# A nanobody interface on a Streptomyces HxlR-type protein

The surface covered by the nanobody combines an exposed tryptophan, a short glycine-proline turn and a surrounding set of charged side chains, many of them on helices. It belongs to an HTH hxlR-type domain-containing protein from Streptomyces, and the sequence shown may be one domain of that protein.

Target sequence: MTSKRAKDLNVCGVTAAIAVIDGKWKTSLLWLLESGPHRPAELRRRLPGLSEKVLTQALREMEADGLVHREVHDVLPLKTVYSLTSFGRELSEALAPLSDWGHRRLDRLAAS

Starting nanobody (VHH) sequence: EVQLVESGGGLVQAGGSLRLSCVASGITISGRAMAWYRQPPGNERDWVATIKRGITEYADSVKGRFTVSRDNAKNTLYLQMNSLEPEDTATYYCWDSKSQIWGQGTLVTVSS

Structure prediction before any mutation:
């Protein structure tokens, strides 16, 4: 199988982007991390209902997808801070117009 | 070279107001995600407020009392702080998302 069609790249681009924001929390985490580095406890405080286990799994997946960077400060007690990579910031910016479109859709549904 | 220089800190009585400035050089701040953080004495640096594309967000502890804004012509980010409390005492830092640069901070002391 050696097909490398440009058509596949066009379809794969949108599909690839959607794949990294799957699940309930990843878009919200991107939004919060755009505001700057955050400790996990701060992220949980800002997202009510987000458990430590679910947060850890989501951040781990986002790190594997190259969207966030995990830094451990070598000062006791050890402190973990998450921030967006430049690639993660690009995705966050790309999602803003989509969010605007989504809000307009919600407005239309409420009016009908 | 990106530089962020905070100013406007000082000693103020509880209930008072203060406006912090963050003058940027090496970047144009228009449209960028930028934030204010604060570090109380002996504590971690905490998120305070963020401005991005005309959207502002605030930590619960400052909501309704603090306002973040920017003047694109002066390339300056502001934090208006009203109804100050002794718990607002901290070094305040400006942060730019794209460059990930911090300013050197300006000290705010709120006395009772």
């Amino acid at each position: 199988m050696t097909s490398k069609r440009a058509k596949d790249l066009n379809v794969c681009g949108v599909t690839a982007a959607i794949a990294v924001i799957d699940g309930k929390w990843k878009t919200s985490l991107l939004w919060l991390l755009e505001s700057g580095p955050h400790r996990p406890a701060e992220l949980r405080r800002r997202l009510p209902g987000l458990s430590e286990k679910v947060l850890t799994q989501a951040l781990r997946e986002m790190e594997a997808d190259g969207l966030v960077h995990r830094e451990v400060h070598d000062v006791l007690p050890l402190k973990t801070v998450y921030s967006l990579t430049s690639f993660g910031r690009e995705l966050s910016e790309a999602l803003a117009p989509l969010s605007d479109w989504g809000h307009r859709r919600l407005d239309r549904l409420a009016a009908s | 070279e990106v530089q962020l220089v905070e100013s406007g800190g000082g000693l103020v009585q509880a209930g008072g107001s203060l406006r912090l400035s963050c003058v940027a050089s090496g970047i144009t701040i228009s449209g960028r995600a930028m934030a204010w953080y604060r570090q109380p004495p002996g504590n971690e640096r905490d998120w305070v407020a963020t401005i991005k594309r005309g959207i502002t967000e605030y930590a619960d502890s400052v909501k309704g009392r603090f306002t973040v804004s920017r003047d694109n012509a002066k390339n300056t980010l502001y934090l208006q702080m009203n109804s100050l409390e002794p718990e607002d005492t901290a070094t305040y830092y400006c942060w730019d998302s794209k460059s990930q640069i911090w300013g050197q901070g300006t000290l705010v002391t709120v006395s009772s």

Residues are numbered sequentially along each chain, without an antibody numbering scheme. All structures and effects on binding are computed predictions, presumably reasonable but never measured.

In the starting model, the binder's CDR2 lies against target W31, E34 and S35, while W95 in its CDR3 rests on target S35, G36 and P37. The framework also participates: binder Y37 and W102 meet the turn, D46 forms a salt bridge with target R39, and W47 lies against target H38 and R46. Each candidate applies substitutions chosen by a script to the running best, initially the starting design, and is compared with it.

## CDR2 at target W31 and S35

The candidate E57->Q is far inferior by the score. Binder E57 lies against target W31, hydrogen bonds to W31 and S35, and forms a salt bridge with target R46. With glutamine, the complex has no reliable predicted arrangement. Because the amide keeps nearly the same shape while removing the charge, the pairing with R46 is probably important.

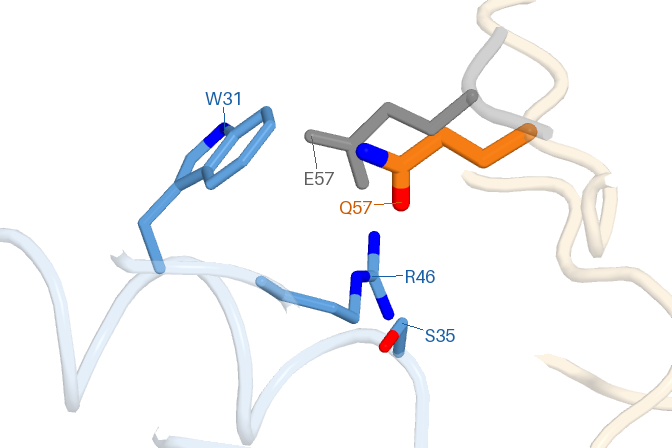
E57->Q beside target W31, S35 and R46, with the old side chain in gray, the new one in orange and target residues in blue. Each close-up shows one of several predicted models, with close polar atoms joined by dashes; the text goes by what most predictions agree on, which may be fewer bonds.

With T50->F, the score is essentially unchanged. Threonine at this CDR2 position hydrogen bonds to target S35, whereas phenylalanine gives up that bond and spreads over target W31, E34 and S35. Elsewhere, binder R45, S97 and Q100 gain hydrogen bonds, and binder K52 loses its bond to the W31 backbone. These changes may offset one another, and the substitution is not carried forward.

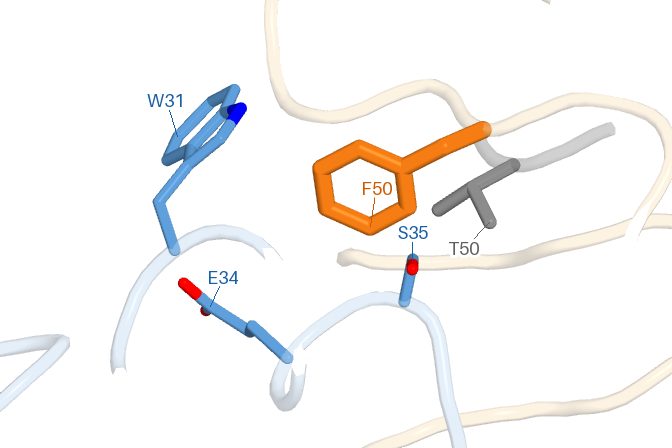
T50->F with target W31, E34 and S35.

E57->Y gives a design that is greatly inferior by the score. An aromatic ring could in principle stack on target W31, but the variant cannot be placed with confidence. Tyrosine is bulkier than glutamate and, like glutamine, offers target R46 no negative charge.

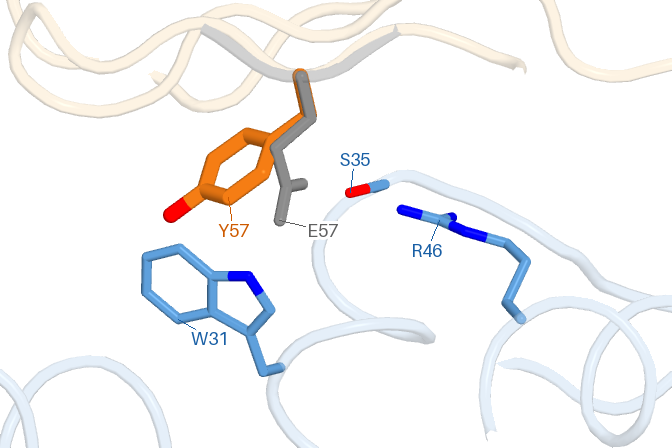
E57->Y laid onto the earlier design's pose, near target W31, S35 and R46.

## CDR2 and the neighboring loops

The combination A35->Y/R53->Q/E57->D is inferior by a wide margin. In the running best, A35 of binder CDR1 only grazes target S35, and R53 of CDR2 rests on target A96. No dependable contacts emerge for their replacements. Aspartate retains the charge at position 57 with a shorter reach, but its effect cannot be separated from those of the other substitutions.

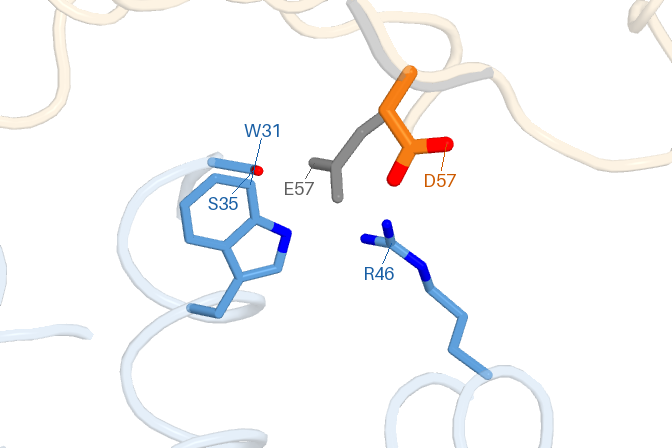
E57->D superposed on the earlier design's pose, with target W31, S35 and R46.

On its own, R53->Y is inferior by the score. A flexible cation lying against target A96 becomes a rigid, neutral ring, and the binder's placement becomes uncertain. The modest starting contact does not fully explain this, although nearby acidic residues such as target E34 may favor arginine.

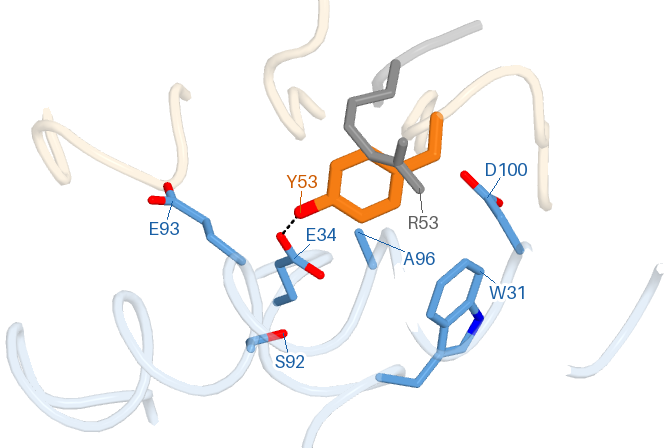
R53->Y among target W31, E34, S92, E93, A96 and D100.

By the score, A33->P/K52->L/R53->T is far inferior. Beforehand, A33 of binder CDR1 touches target E34, while binder K52 forms a salt bridge with E34 and hydrogen bonds to the backbone of target W31. The candidate has no well-defined pose. Removing neighboring positive charges near E34 is one possible cause, and the backbone restriction imposed by proline is another.

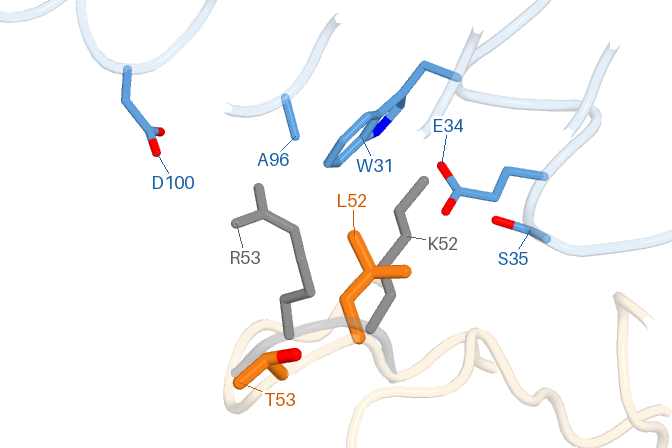
K52->L/R53->T overlaid on the earlier design's pose, near target W31, E34 and A96.

R53->K/W95->M/S97->Y proves strongly inferior by the score. It shortens the binder side chain at target A96, removes the ring covering target G36 and P37, and enlarges a CDR3 serine that only brushes target E34 and R89. The resulting model is too uncertain to show new contacts, and any of these changes could be responsible.

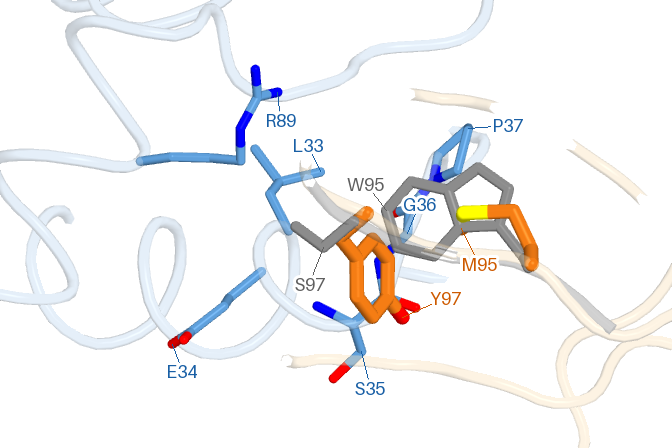
W95->M/S97->Y placed on the earlier design's pose, with target E34, G36, P37 and R89.

The candidate T50->N/K52->L/I55->V is superior by the score and becomes the running best. Within CDR2, N50 preserves the hydrogen bond to target S35, and V55 stays against target W31. Binder L52 keeps lysine's packing on target W31 and E34 but loses its salt bridge and hydrogen bond. In this model binder R53 pairs with E34 and bonds to the backbone of target S92, while binder S97 gains hydrogen bonds to the E34 backbone and to target R89.

A plausible reading is that leucine gives the tryptophan a nonpolar neighbor while arginine satisfies the nearby charge. That would also fit the earlier result in which K52->L accompanies the loss of R53, although no single substitution can be credited here.

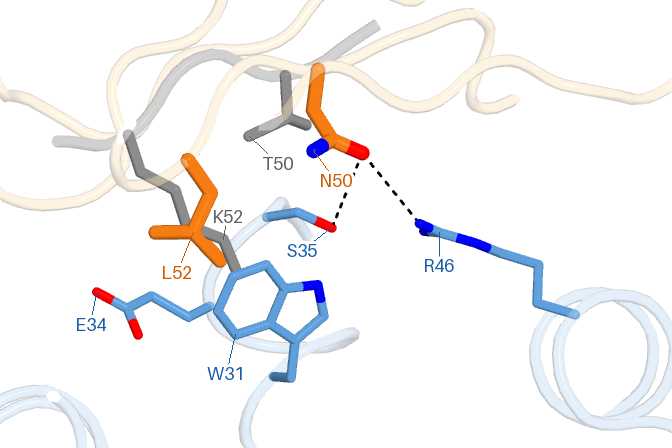
T50->N/K52->L with target W31, E34, S35 and R46.

Against this running best, A33->P/R53->K/E57->L is far inferior by the score. Binder A33 now has little contact with target E34, but R53 and E57 hold salt bridges to target E34 and R46, respectively. No trustworthy pose is obtained for the variant. Leucine cannot pair with R46, which fits the other results at position 57, though proline and lysine may also contribute.

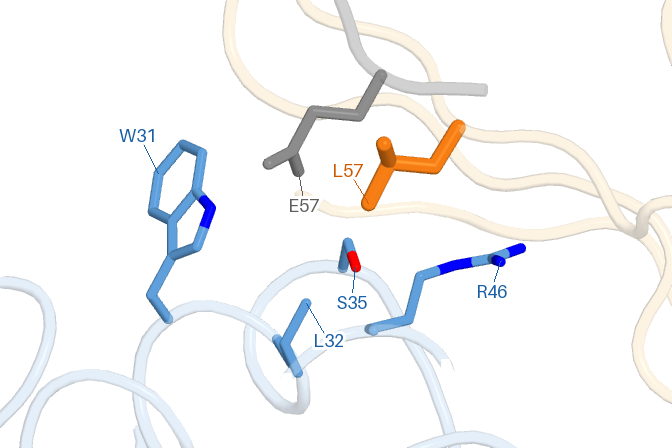
E57->L beside target W31, L32, S35 and R46.

N50->T/L52->R/V55->I comes out much inferior by the score. It restores the binder's starting residues at 50 and 55 and puts arginine where leucine lies against target W31 and E34, leaving the binding mode unresolved. The candidate differs from the starting design only by arginine in place of lysine, which suggests that positive charge alone is not what position 52 needs.

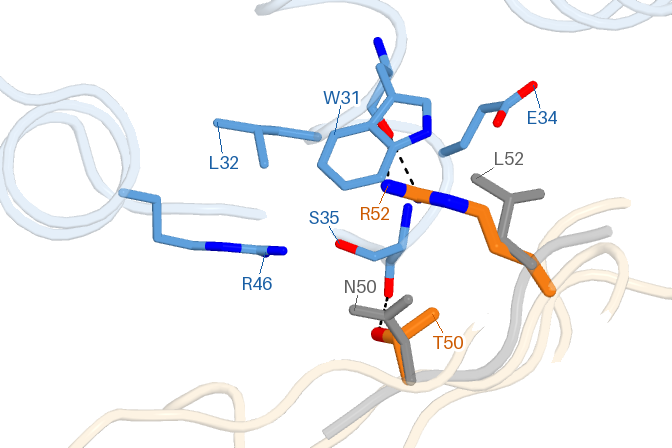
N50->T/L52->R near target W31, E34, S35 and R46.

## The loops around target E34 and R89

For A35->P/E57->N/S97->R, the score is far inferior. The substitutions place proline at a binder position marginal to target S35, remove the charge facing target R46, and replace the serine bonded to target E34 and R89. The new contacts cannot be assigned reliably. Repulsion between binder R97 and target R89 may add to the cost of the lost salt bridge.

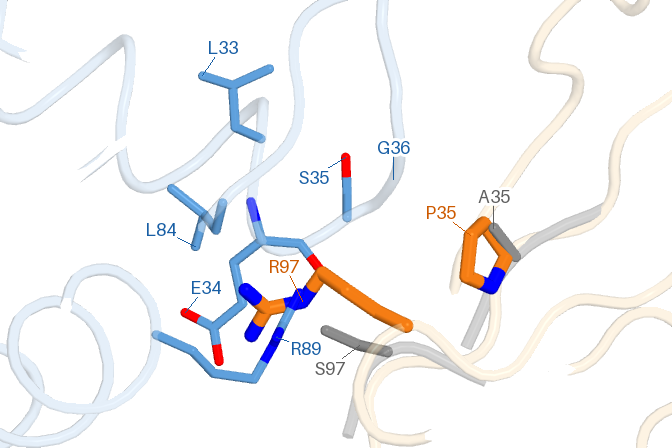
A35->P/S97->R laid onto the earlier design's pose, with target E34, S35, G36 and R89.

The single substitution S97->Y is also greatly inferior by the score. Binder S97 hydrogen bonds to the backbone of target E34 and engages target R89 through both side chain and backbone, whereas the tyrosine variant finds no convincing placement. Tyrosine carries its hydroxyl much farther from the main chain, so it probably cannot reproduce these short links.

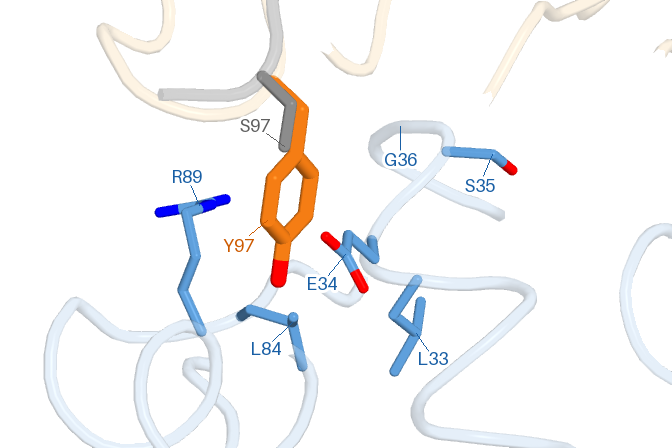
S97->Y superposed on the earlier design's pose, among target L33, E34, S35, G36, L84 and R89.

A35->L/L52->F/Q100->M is inferior by a large margin. In the running best, binder A35 scarcely reaches target S35, L52 lies on target W31 and E34, and Q100 of CDR3 rests against target R89. The variant's pose is uncertain. Added bulk at 35 or 52 could crowd the interface, but the loss of the amide at 100 cannot be excluded as a cause.

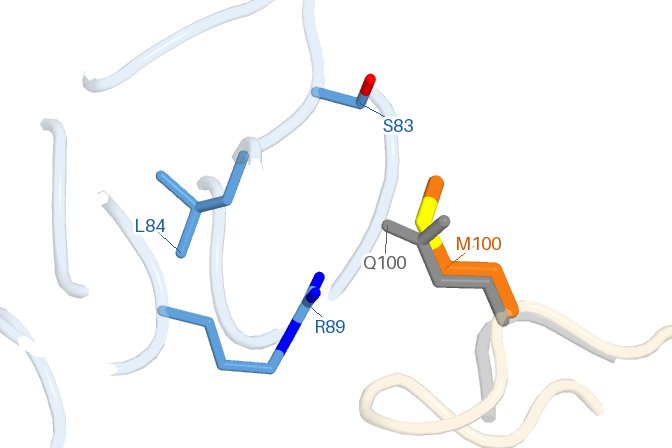
Q100->M overlaid on the earlier design's pose, near target S83, L84 and R89.

The score places A33->T/R53->E/S97->T as far inferior to the running best. Glutamate replaces the binder arginine paired with target E34, and branched threonines replace smaller side chains near that same target residue. Charge repulsion and crowding are both reasonable inferences, but there is no reliable model of the complex to distinguish them.

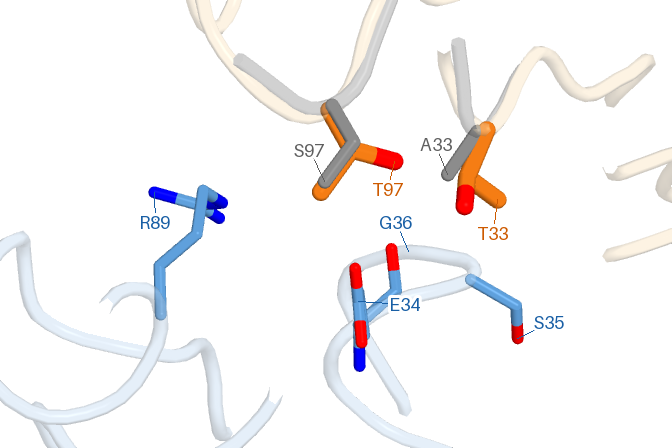
A33->T/S97->T set on the earlier design's pose, with target E34, S35, G36 and R89.

N50->Q/E57->I/Q100->W yields a strongly inferior score. It lengthens the binder amide bonded to target S35, removes the carboxylate serving target W31 and R46, and sets a large ring beside target R89. No clear interface is predicted. The loss of E57 could be sufficient, so little can be concluded about the other positions.

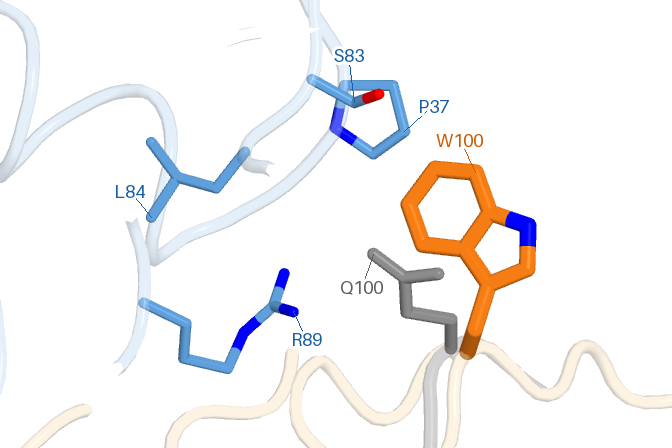
Q100->W laid onto the earlier design's pose, beside target P37, S83, L84 and R89.

With N50->T/K98->R/Q100->E, the design is far inferior by the score. Before the change, binder N50 bonds to target S35, while Q100 contacts target R89 and K98 of CDR3 only skims it. Afterward, the binder cannot be positioned reliably. The contacts do not explain this result, since threonine bonds to S35 in the starting design and glutamate might be expected to suit R89.

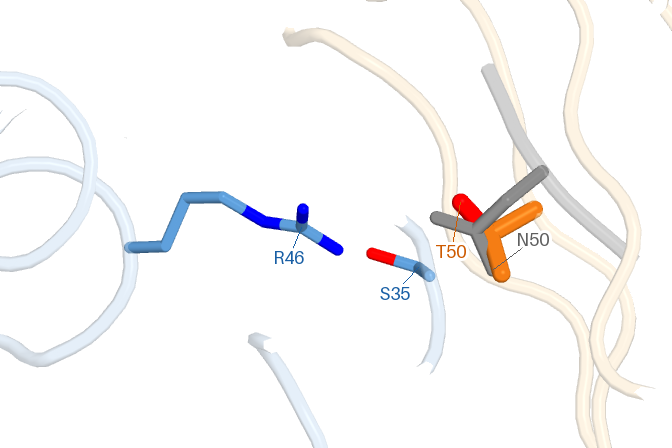
N50->T with target S35 and R46.

The candidate R53->H is inferior by the score. Arginine forms a salt bridge with target E34 and extends to target A96 and the S92 backbone. Histidine lies against target W31 and E34 and hydrogen bonds to E34, but makes neither of the more distant contacts. Binder A33 gains packing on E34, while binder Y37 loses its packing on target P37 and the S97 backbone loses its bond to target R89. Both the length and the charge of arginine appear useful here.

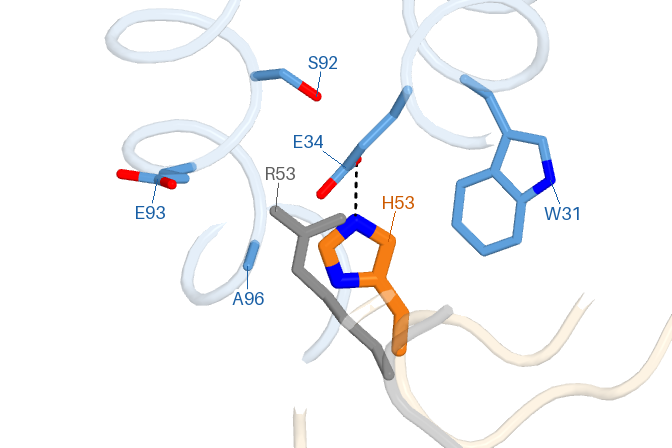
R53->H among target W31, E34, S92, E93 and A96.

## CDR3 at the target's G36-P37 turn

W95->Y is superior by the score and is carried forward in the running best. Tryptophan covers target S35, G36 and P37, while the smaller tyrosine keeps to G36 and P37. Elsewhere, a salt bridge between binder E44 and target K79 is lost, so the contacts alone do not account for the gain. Aromatic faces generally suit proline and the exposed backbone at glycine, and the smaller ring may fit this turn more easily.

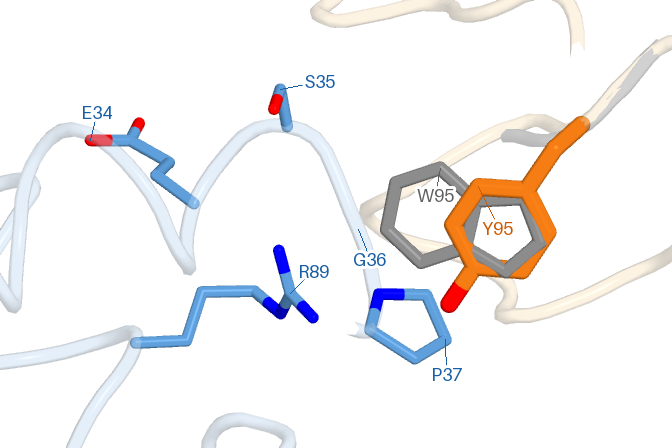
W95->Y with target E34, S35, G36, P37 and R89.

On that background, S97->E is far inferior by the score. Serine sits against target S35 and bonds to target R89 and the E34 backbone, whereas glutamate leaves the complex poorly defined. Although it could attract R89, its carboxylate is bulkier and cannot donate a hydrogen bond to a backbone carbonyl. Together with the tyrosine result, this suggests a site suited to a small donor.

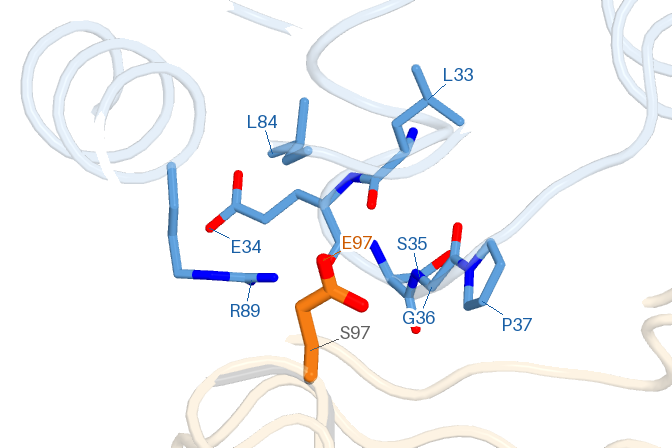
S97->E superposed on the earlier design's pose, near target E34, S35, G36 and R89.

## The interface as a whole

The best design overall carries T50->N/K52->L/I55->V/W95->Y. It is far superior to the starting design by the score, and its interface is predicted with confidence.

Final nanobody sequence: EVQLVESGGGLVQAGGSLRLSCVASGITISGRAMAWYRQPPGNERDWVANILRGVTEYADSVKGRFTVSRDNAKNTLYLQMNSLEPEDTATYYCYDSKSQIWGQGTLVTVSS

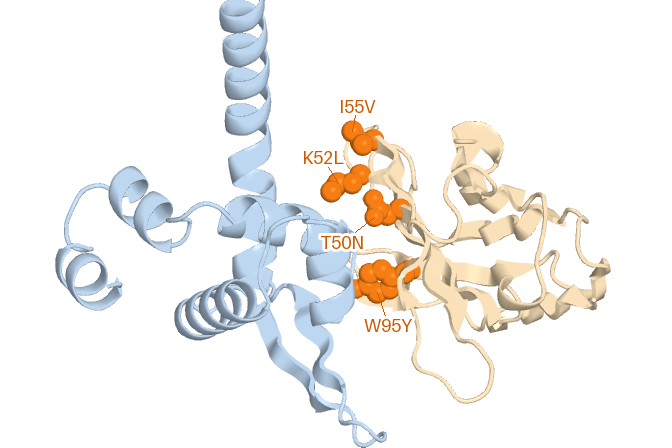
The whole final complex, with the target in pale blue, the binder in pale orange and side chains that differ from the start as orange spheres.

The predictions favor a CDR2 that combines complementary charges with aliphatic packing. Binder E57 pairs with target R46 and hydrogen bonds to target W31, while binder R53 pairs with target E34 and reaches the S92 backbone. Every candidate that replaces either residue is inferior. Alongside them, binder L52 and V55 against W31, and N50 bonded to target S35, are favored as a set.

In CDR3, the predictions prefer tyrosine to tryptophan at 95, over target G36 and P37, and a small serine at 97, between target E34 and R89. The framework completes the modelled interface, with binder Y37 and W102 on target P37, D46 paired with target R39, and W47 against target H38 and R46, although no candidate varies these positions. For predicted binding to this surface, the changes to avoid are neutralizing the acid at binder 57, giving up the long, charged arginine at 53, and placing a large or charged side chain at 97.